A nanobody against a Eubacteriales pentapeptide repeat protein

The surface this nanobody covers is made of a helix, a short strand and the neighbouring loops, with hydrophobic side chains set among several acidic ones. It belongs to a pentapeptide repeat-containing protein from Eubacteriales, and the sequence used may be just one domain of it.

Target sequence: MIKKIKIQKPKMPINFKECNDAITEILDNEKLEEVIVKDDKIEGIENLCVTLNSCIFSNVIFEYCDFIKIDMTDVIFENCDLSNINFSYSSLYRVEFINCKLTGCNFNDSTLKSVTFKNYLNLIIVFHFLSLGKLQS

Starting nanobody: QVQLQESGGGLVQAGGSLRLSCAASGSIFRIHRMGWYRQAPGKLRELVAAINSAGGTTYADSVKGRFTISRDNAKNTVYLQMNSLKAEDTAVYYCNAKQVGGRRLYDYWGQGTQVTVSS

Computed backbone of the complex, before any changes:
């Protein structure tokens, strides 16, 4: 018996504020909310507990970043390079990765609910609910 | 460049208190977050406490209620008050500062100060 699984899409506001300095916003507030970040490179975010709520990242390169314990709700990454990002102990709810580079990403000990991965080859991987466990060392 | 100088470490009996200080100098434009990490022999470096520019604080669960971080922005100095010390608090304590430059977050680390808690 196959249960139909309905994946919720990110819920987005009508208007977004364009964020031109995501690093400073994250450092000051430990969160981004209702913003779009476009055509940017973000380096060196680590040792922070970041919250993302209703955000779009478009054409962003993340380097030397760790998103350990990140809390994401209603987030879209499109055309982003997230290679080697550590997402351990994270909570993702209604998140889409569209045409993103995810080589070497670590999702250990994370919870993914309504998370979709798409690329330009129409390969779609969908998680309705996934909880990963691993011994830390 | 930013230089961080820790002080206040030492040997203390269990149940005692210590206060660590870390002063930042050099190119100290808008240091946005400062904190303390610790590393015991054979263990990974771990966050102890951090304070951001808005005064918001974060503590490791193992130190909540015993440790207090504070910051003097005029002096670019962070303090860690450590009360009710336990043997498991024995470690090298490192000051960390985070500074934004363009699209890059820069991390600066102190040389470390030893805290030893004896029974």

Residues are numbered sequentially along each chain, not by an antibody scheme. The target's helix presents Ile23, Leu27 and Asp28, its strand runs from Asp40 to Glu43, and its loops supply Glu30 and Gly44 to Leu48. The nanobody meets this surface mainly with CDR3, its third binding loop, helped by CDR1. All structures and effects here are computed, and none is measured in an experiment. Each variant carries one or more swaps in the nanobody and is compared with the parent, the best design up to that point.

1. Swapping Leu105 to Val in CDR3 gives a variant that outperforms the starting design in silico and becomes the parent. Both side chains rest against the target's Leu27 and Gly44, and both residues make a backbone-to-backbone hydrogen bond with its Glu43. The pose shifts, however. Valine is shorter and favors an extended backbone, which may seat the loop better along the target's strand, though the contacts themselves do not explain the gain.

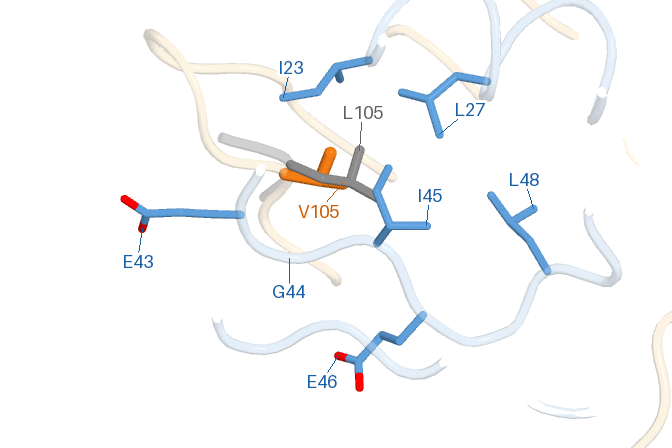
Leu105 to Val near the target's Leu27, Glu43 and Gly44, with the old side chain in gray, the new one in orange and target residues in blue. Each close-up shows one of several predicted models, with close polar atoms joined by dashes; the text follows the consensus of the predictions, so the two can differ.

2. Lys98 to Met, also in CDR3, scores far below the parent. The lysine lays its carbon chain against the target's Leu27 and Leu48 and hydrogen bonds to the backbone of Glu46. With methionine, no reliable pose is predicted. Methionine offers a similar greasy chain but no charged amino group, so the polar tip is probably what is missed.

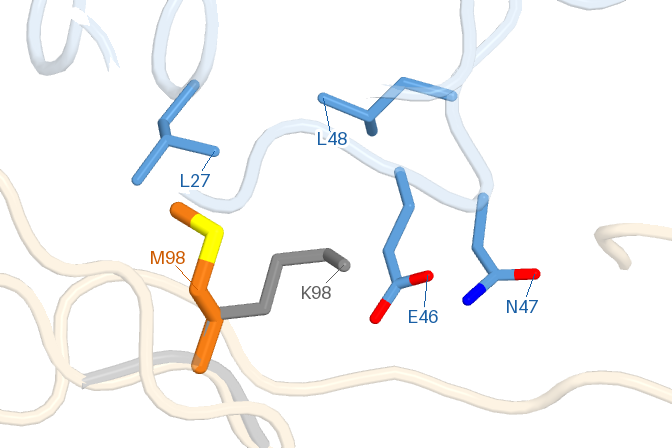
Lys98 to Met, overlaid on the parent's pose, with the target's Leu27, Glu46 and Leu48.

3. With Arg104 to Tyr, the variant is far inferior by the score. This CDR3 arginine lies against the target's Glu43 and Tyr64 and forms a salt bridge, a pairing of opposite charges, with the glutamate. The tyrosine variant has no dependable placement on the target. An aromatic ring might lie against Tyr64, but it cannot supply the positive charge that Glu43 seems to need.

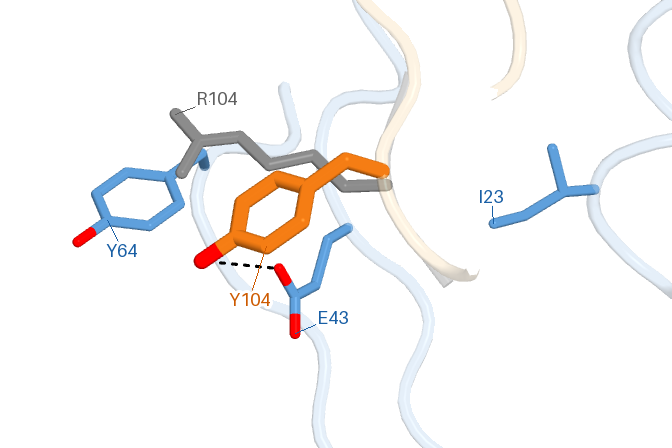
Arg104 to Tyr beside the target's Glu43 and Tyr64.

4. In CDR1, Arg33 to Phe underperforms heavily in silico. The arginine forms a salt bridge with the target's Glu30, hydrogen bonds to the backbone of Leu27, and touches Leu48. Phenylalanine can make neither polar interaction, and the prediction settles on no convincing complex. Nearby leucines are apparently not enough to make this a site for a purely hydrophobic ring.

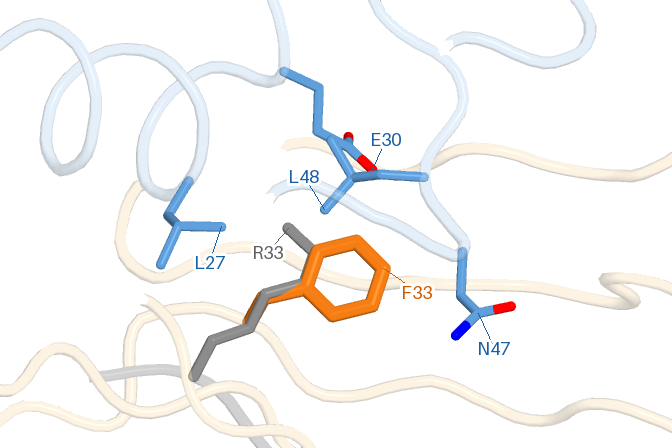
Arg33 to Phe among the target's Leu27, Glu30 and Leu48.

5. Val105 to Thr falls far below the parent's score. The valine sits against the target's Leu27 and Gly44 while its backbone pairs with Glu43, whereas the threonine variant cannot be placed with confidence. Threonine has almost the same shape, with a hydroxyl replacing one methyl. The likely cost is burying that polar group in a spot that suits hydrocarbon.

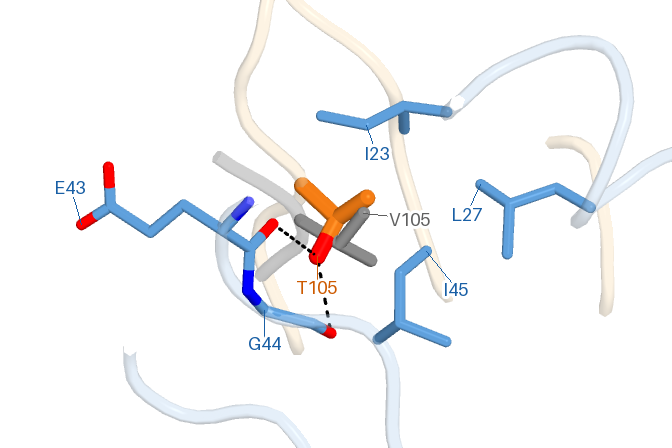
Val105 to Thr near the target's Leu27, Glu43 and Gly44.

6. Arg103 to Lys and Asp107 to Asn, made together in CDR3, score above the parent, and both are carried forward. Lysine keeps the arginine's salt bridge to the target's Asp40 and its backbone bond to Glu43, and adds contact with Lys41. Asp107 holds a negative charge close to the target's Glu46, while the neutral asparagine nestles against Glu46 and hydrogen bonds to the backbone of Gly44. Relief of repulsion is a plausible benefit, but this variant alone cannot divide the credit.

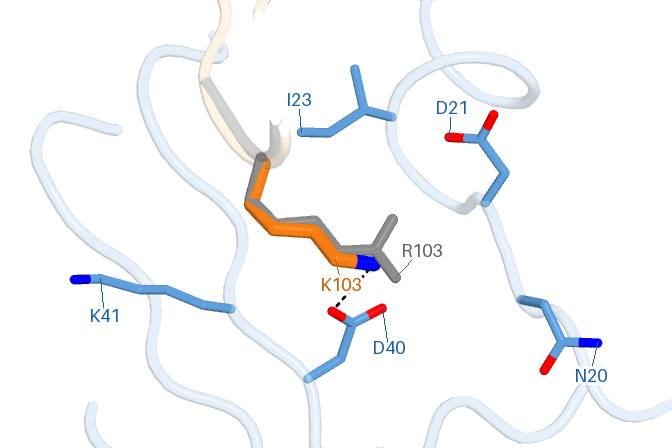
Arg103 to Lys with the target's Asp40 and Lys41.

7. The Val105 to Pro variant is greatly inferior by the score. In this parent, the valine contacts the target's Ile23 and Gly44 and retains its backbone bond to Glu43. Proline yields no trustworthy pose. Although nonpolar, it lacks a backbone NH and restricts the chain's angles, either of which could upset pairing with the target's strand.

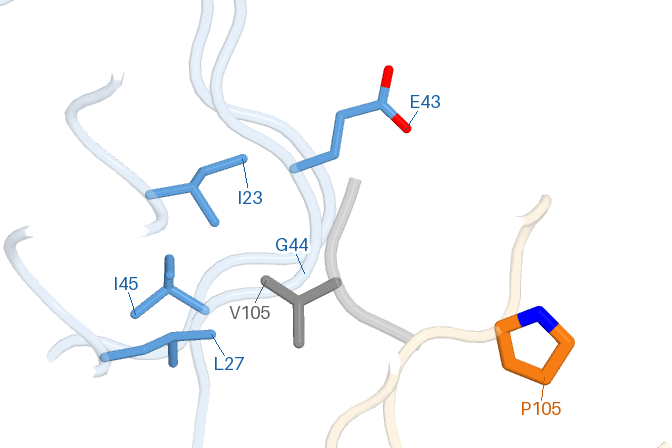
Val105 to Pro, overlaid on the parent's pose, near the target's Ile23, Glu43 and Gly44.

8. Thr58 to Leu, in CDR2, outperforms the parent in silico and is kept. Threonine only grazes the target's Glu30, but the longer leucine lies against it, perhaps using the nonpolar stem of the glutamate. The gain comes even though the nanobody's Arg33 loses close packing with the target's Glu30 and Leu48, and its Lys98 loses touch with Leu48.

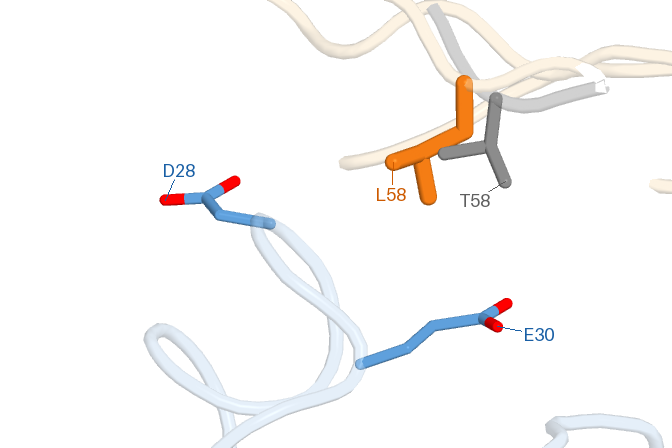
Thr58 to Leu next to the target's Asp28 and Glu30.

9. Changing Lys103 to Met drops the variant far below the parent's score. The lysine bridges to the target's Asp40, leans on Lys41 and pairs with the backbone of Glu43. With methionine, the modelled binding mode becomes uncertain. Since lysine and arginine both form the salt bridge, the missing positive charge is the likeliest cause.

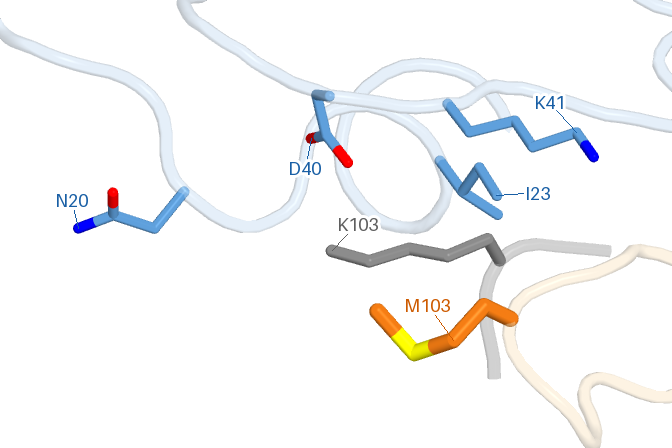
Lys103 to Met, overlaid on the parent's pose, with the target's Asp40 and Lys41.

10. Lys103 to Arg, which restores the starting residue, underperforms in silico. Arginine keeps the salt bridge to the target's Asp40 and the backbone bond to Glu43, but it lies against Asp40 instead of Lys41. Elsewhere, the nanobody's Arg33 and Lys98 regain packing with the target's Glu30 and Leu48, respectively. Tested alone, then, lysine is preferred, possibly because its slimmer tip fits better along the strand.

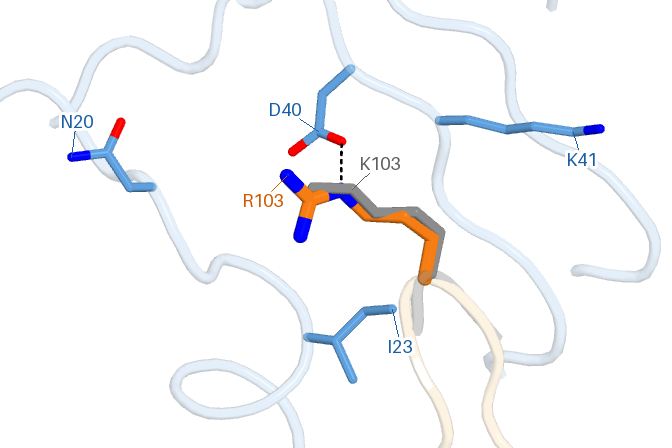
Lys103 to Arg with the target's Asp40 and Lys41.

11. Asn107 to Asp, another return to a starting residue, scores far below the parent. Asparagine hydrogen bonds to both the target's Glu46 and the backbone of Gly44, while aspartate holds no stable contact. The nanobody also loses the salt bridge from Arg104 to the target's Glu43 and the packing of Val105 against Gly44. Replacing a hydrogen bond donor with a negative charge probably pushes the loop away from Glu46. Each swap from variant 6 now has support of its own.

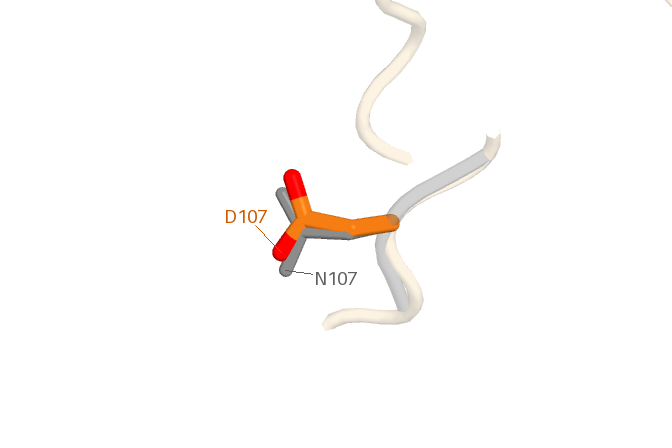
Asn107 to Asp, with the parent overlaid on the variant's pose and no target residue near enough to draw.

12. The pair Leu58 to Phe and Asn107 to Thr is inferior by the score. Phenylalanine rests on the target's Asn29, where leucine rests on Glu30. Threonine keeps a hydrogen bond to the target's Glu46 but gives up the asparagine's packing there and its bond to Gly44. The nanobody's Arg33 and Lys98 again recover packing with the target's Glu30 and Leu48. Either swap, or both, could account for the decline.

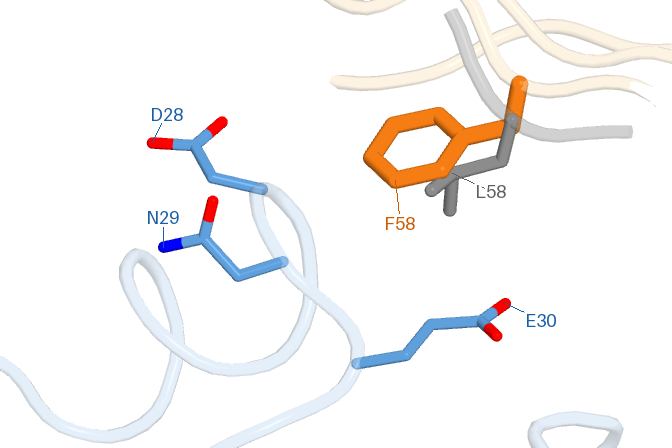
Leu58 to Phe beside the target's Asn29 and Glu30.

13. Val100 to Met, in CDR3, underperforms by a wide margin in silico. Valine contacts Ile23 on the target's helix, and methionine reaches Leu27 as well. The nanobody's Lys98 also picks up the target's Leu48, but its Lys103 loses both the contact with Lys41 and the backbone bond to Glu43. The longer side chain may lever the loop off the strand, so added hydrophobic contact need not be a net gain.

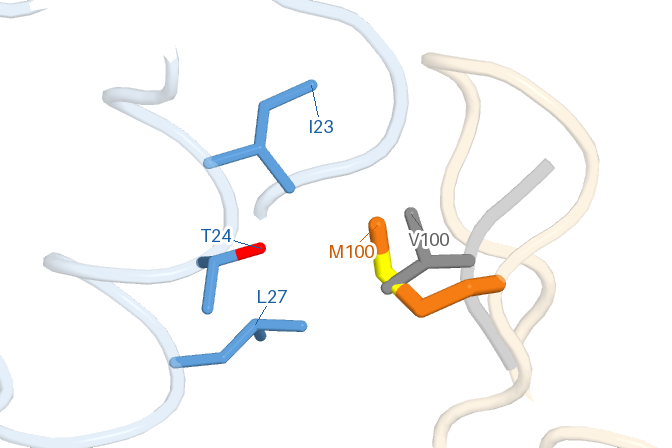
Val100 to Met against the target's Ile23, Thr24 and Leu27.

14. Val105 to Glu scores far below the parent. The valine's contacts with the target's Leu27, Gly44 and the backbone of Glu43 give way to a complex that cannot be reliably modelled. Glutamate would put a negative charge in a nonpolar spot near the target's own acids. This fits the earlier swaps here, which suggest a need for both a hydrocarbon side chain and an ordinary backbone.

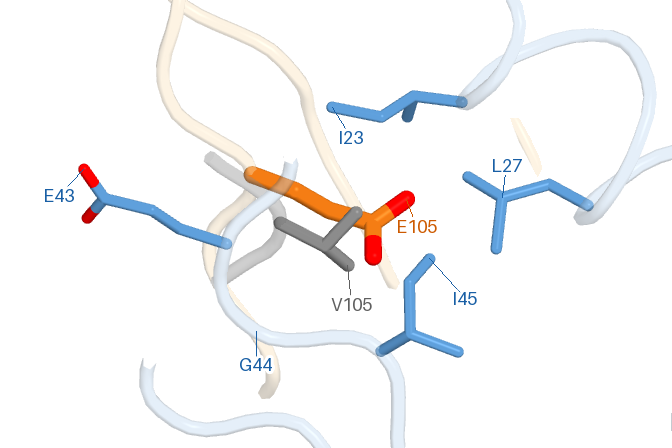
Val105 to Glu, overlaid on the parent's pose, near the target's Leu27, Glu43 and Gly44.

15. Val100 to Ser is far inferior by the score. Where valine sits firmly on the target's Ile23, serine only brushes Ile23 and Leu27. The nanobody's Asn52 loses its hydrogen bond to the target's Asp28, and its Arg104 leaves Tyr64, although Arg33 and Lys98 gain some packing. Taken with the methionine result, this suggests that the position needs a side chain both hydrophobic and compact.

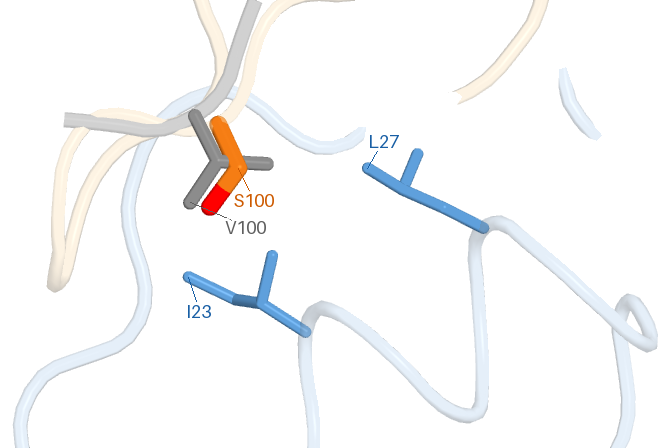
Val100 to Ser facing the target's Ile23 and Leu27.

16. Gly102 to Ala, in CDR3, underperforms sharply in silico. Glycine makes only a glancing contact with the target's Ile23, and alanine makes no lasting one. The nanobody's Lys103 slips from the target's Lys41, while its Lys98 gains Leu48. These small changes hardly explain so large a drop. The loop may need a backbone bend that glycine adopts more easily.

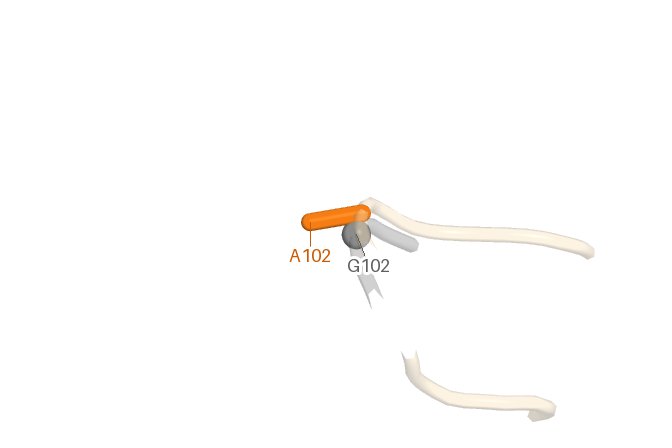
Gly102 to Ala, with no target residue near enough to draw.

The best design overall is variant 8, which carries Thr58 to Leu, Arg103 to Lys, Leu105 to Val and Asp107 to Asn. It scores far above the starting nanobody, and its interface is predicted with confidence.

Final nanobody: QVQLQESGGGLVQAGGSLRLSCAASGSIFRIHRMGWYRQAPGKLRELVAAINSAGGTLYADSVKGRFTISRDNAKNTVYLQMNSLKAEDTAVYYCNAKQVGGKRVYNYWGQGTQVTVSS

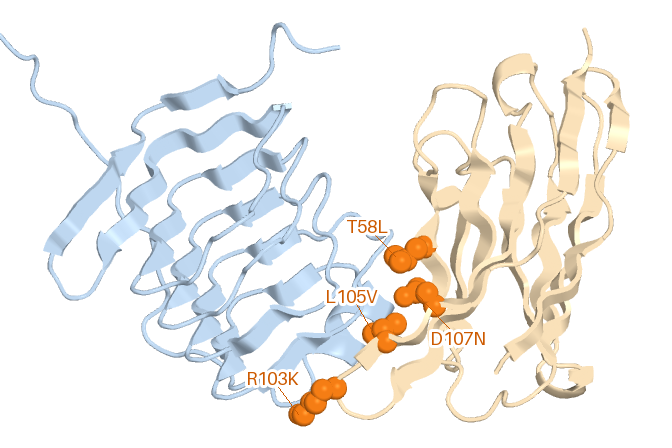
The final complex, with the target in pale blue, the nanobody in pale orange and the side chains that differ from the start as orange spheres.

The predictions favor a binder that pairs its CDR3 backbone with the target's Glu43, through positions 103 and 105, and meets the surrounding acids with positive charges. Arg33 serves the target's Glu30, Arg104 its Glu43, and Lys103, in preference to arginine, its Asp40. The binder's Lys98 bonds to the backbone of the target's Glu46, and its Asn107 provides a neutral hydrogen bond donor beside Gly44 and Glu46.

Facing the target's Ile23 and Leu27, the predictions favor compact hydrophobic side chains, with valine the best of those tried at binder positions 100 and 105. They also favor glycine at 102, and leucine at 58 against the target's Glu30. The binder's His32 and Asn52 bond to the target's Asp28, and its framework Tyr37 and Trp109 contact Asn47, though these positions are untested.

The changes to avoid, by these predictions, are removing the positive charge at 33, 98, 103 or 104, placing an acid at 105 or 107, putting a polar side chain at 100 or 105, lengthening 100, and constraining the loop with alanine at 102 or proline at 105.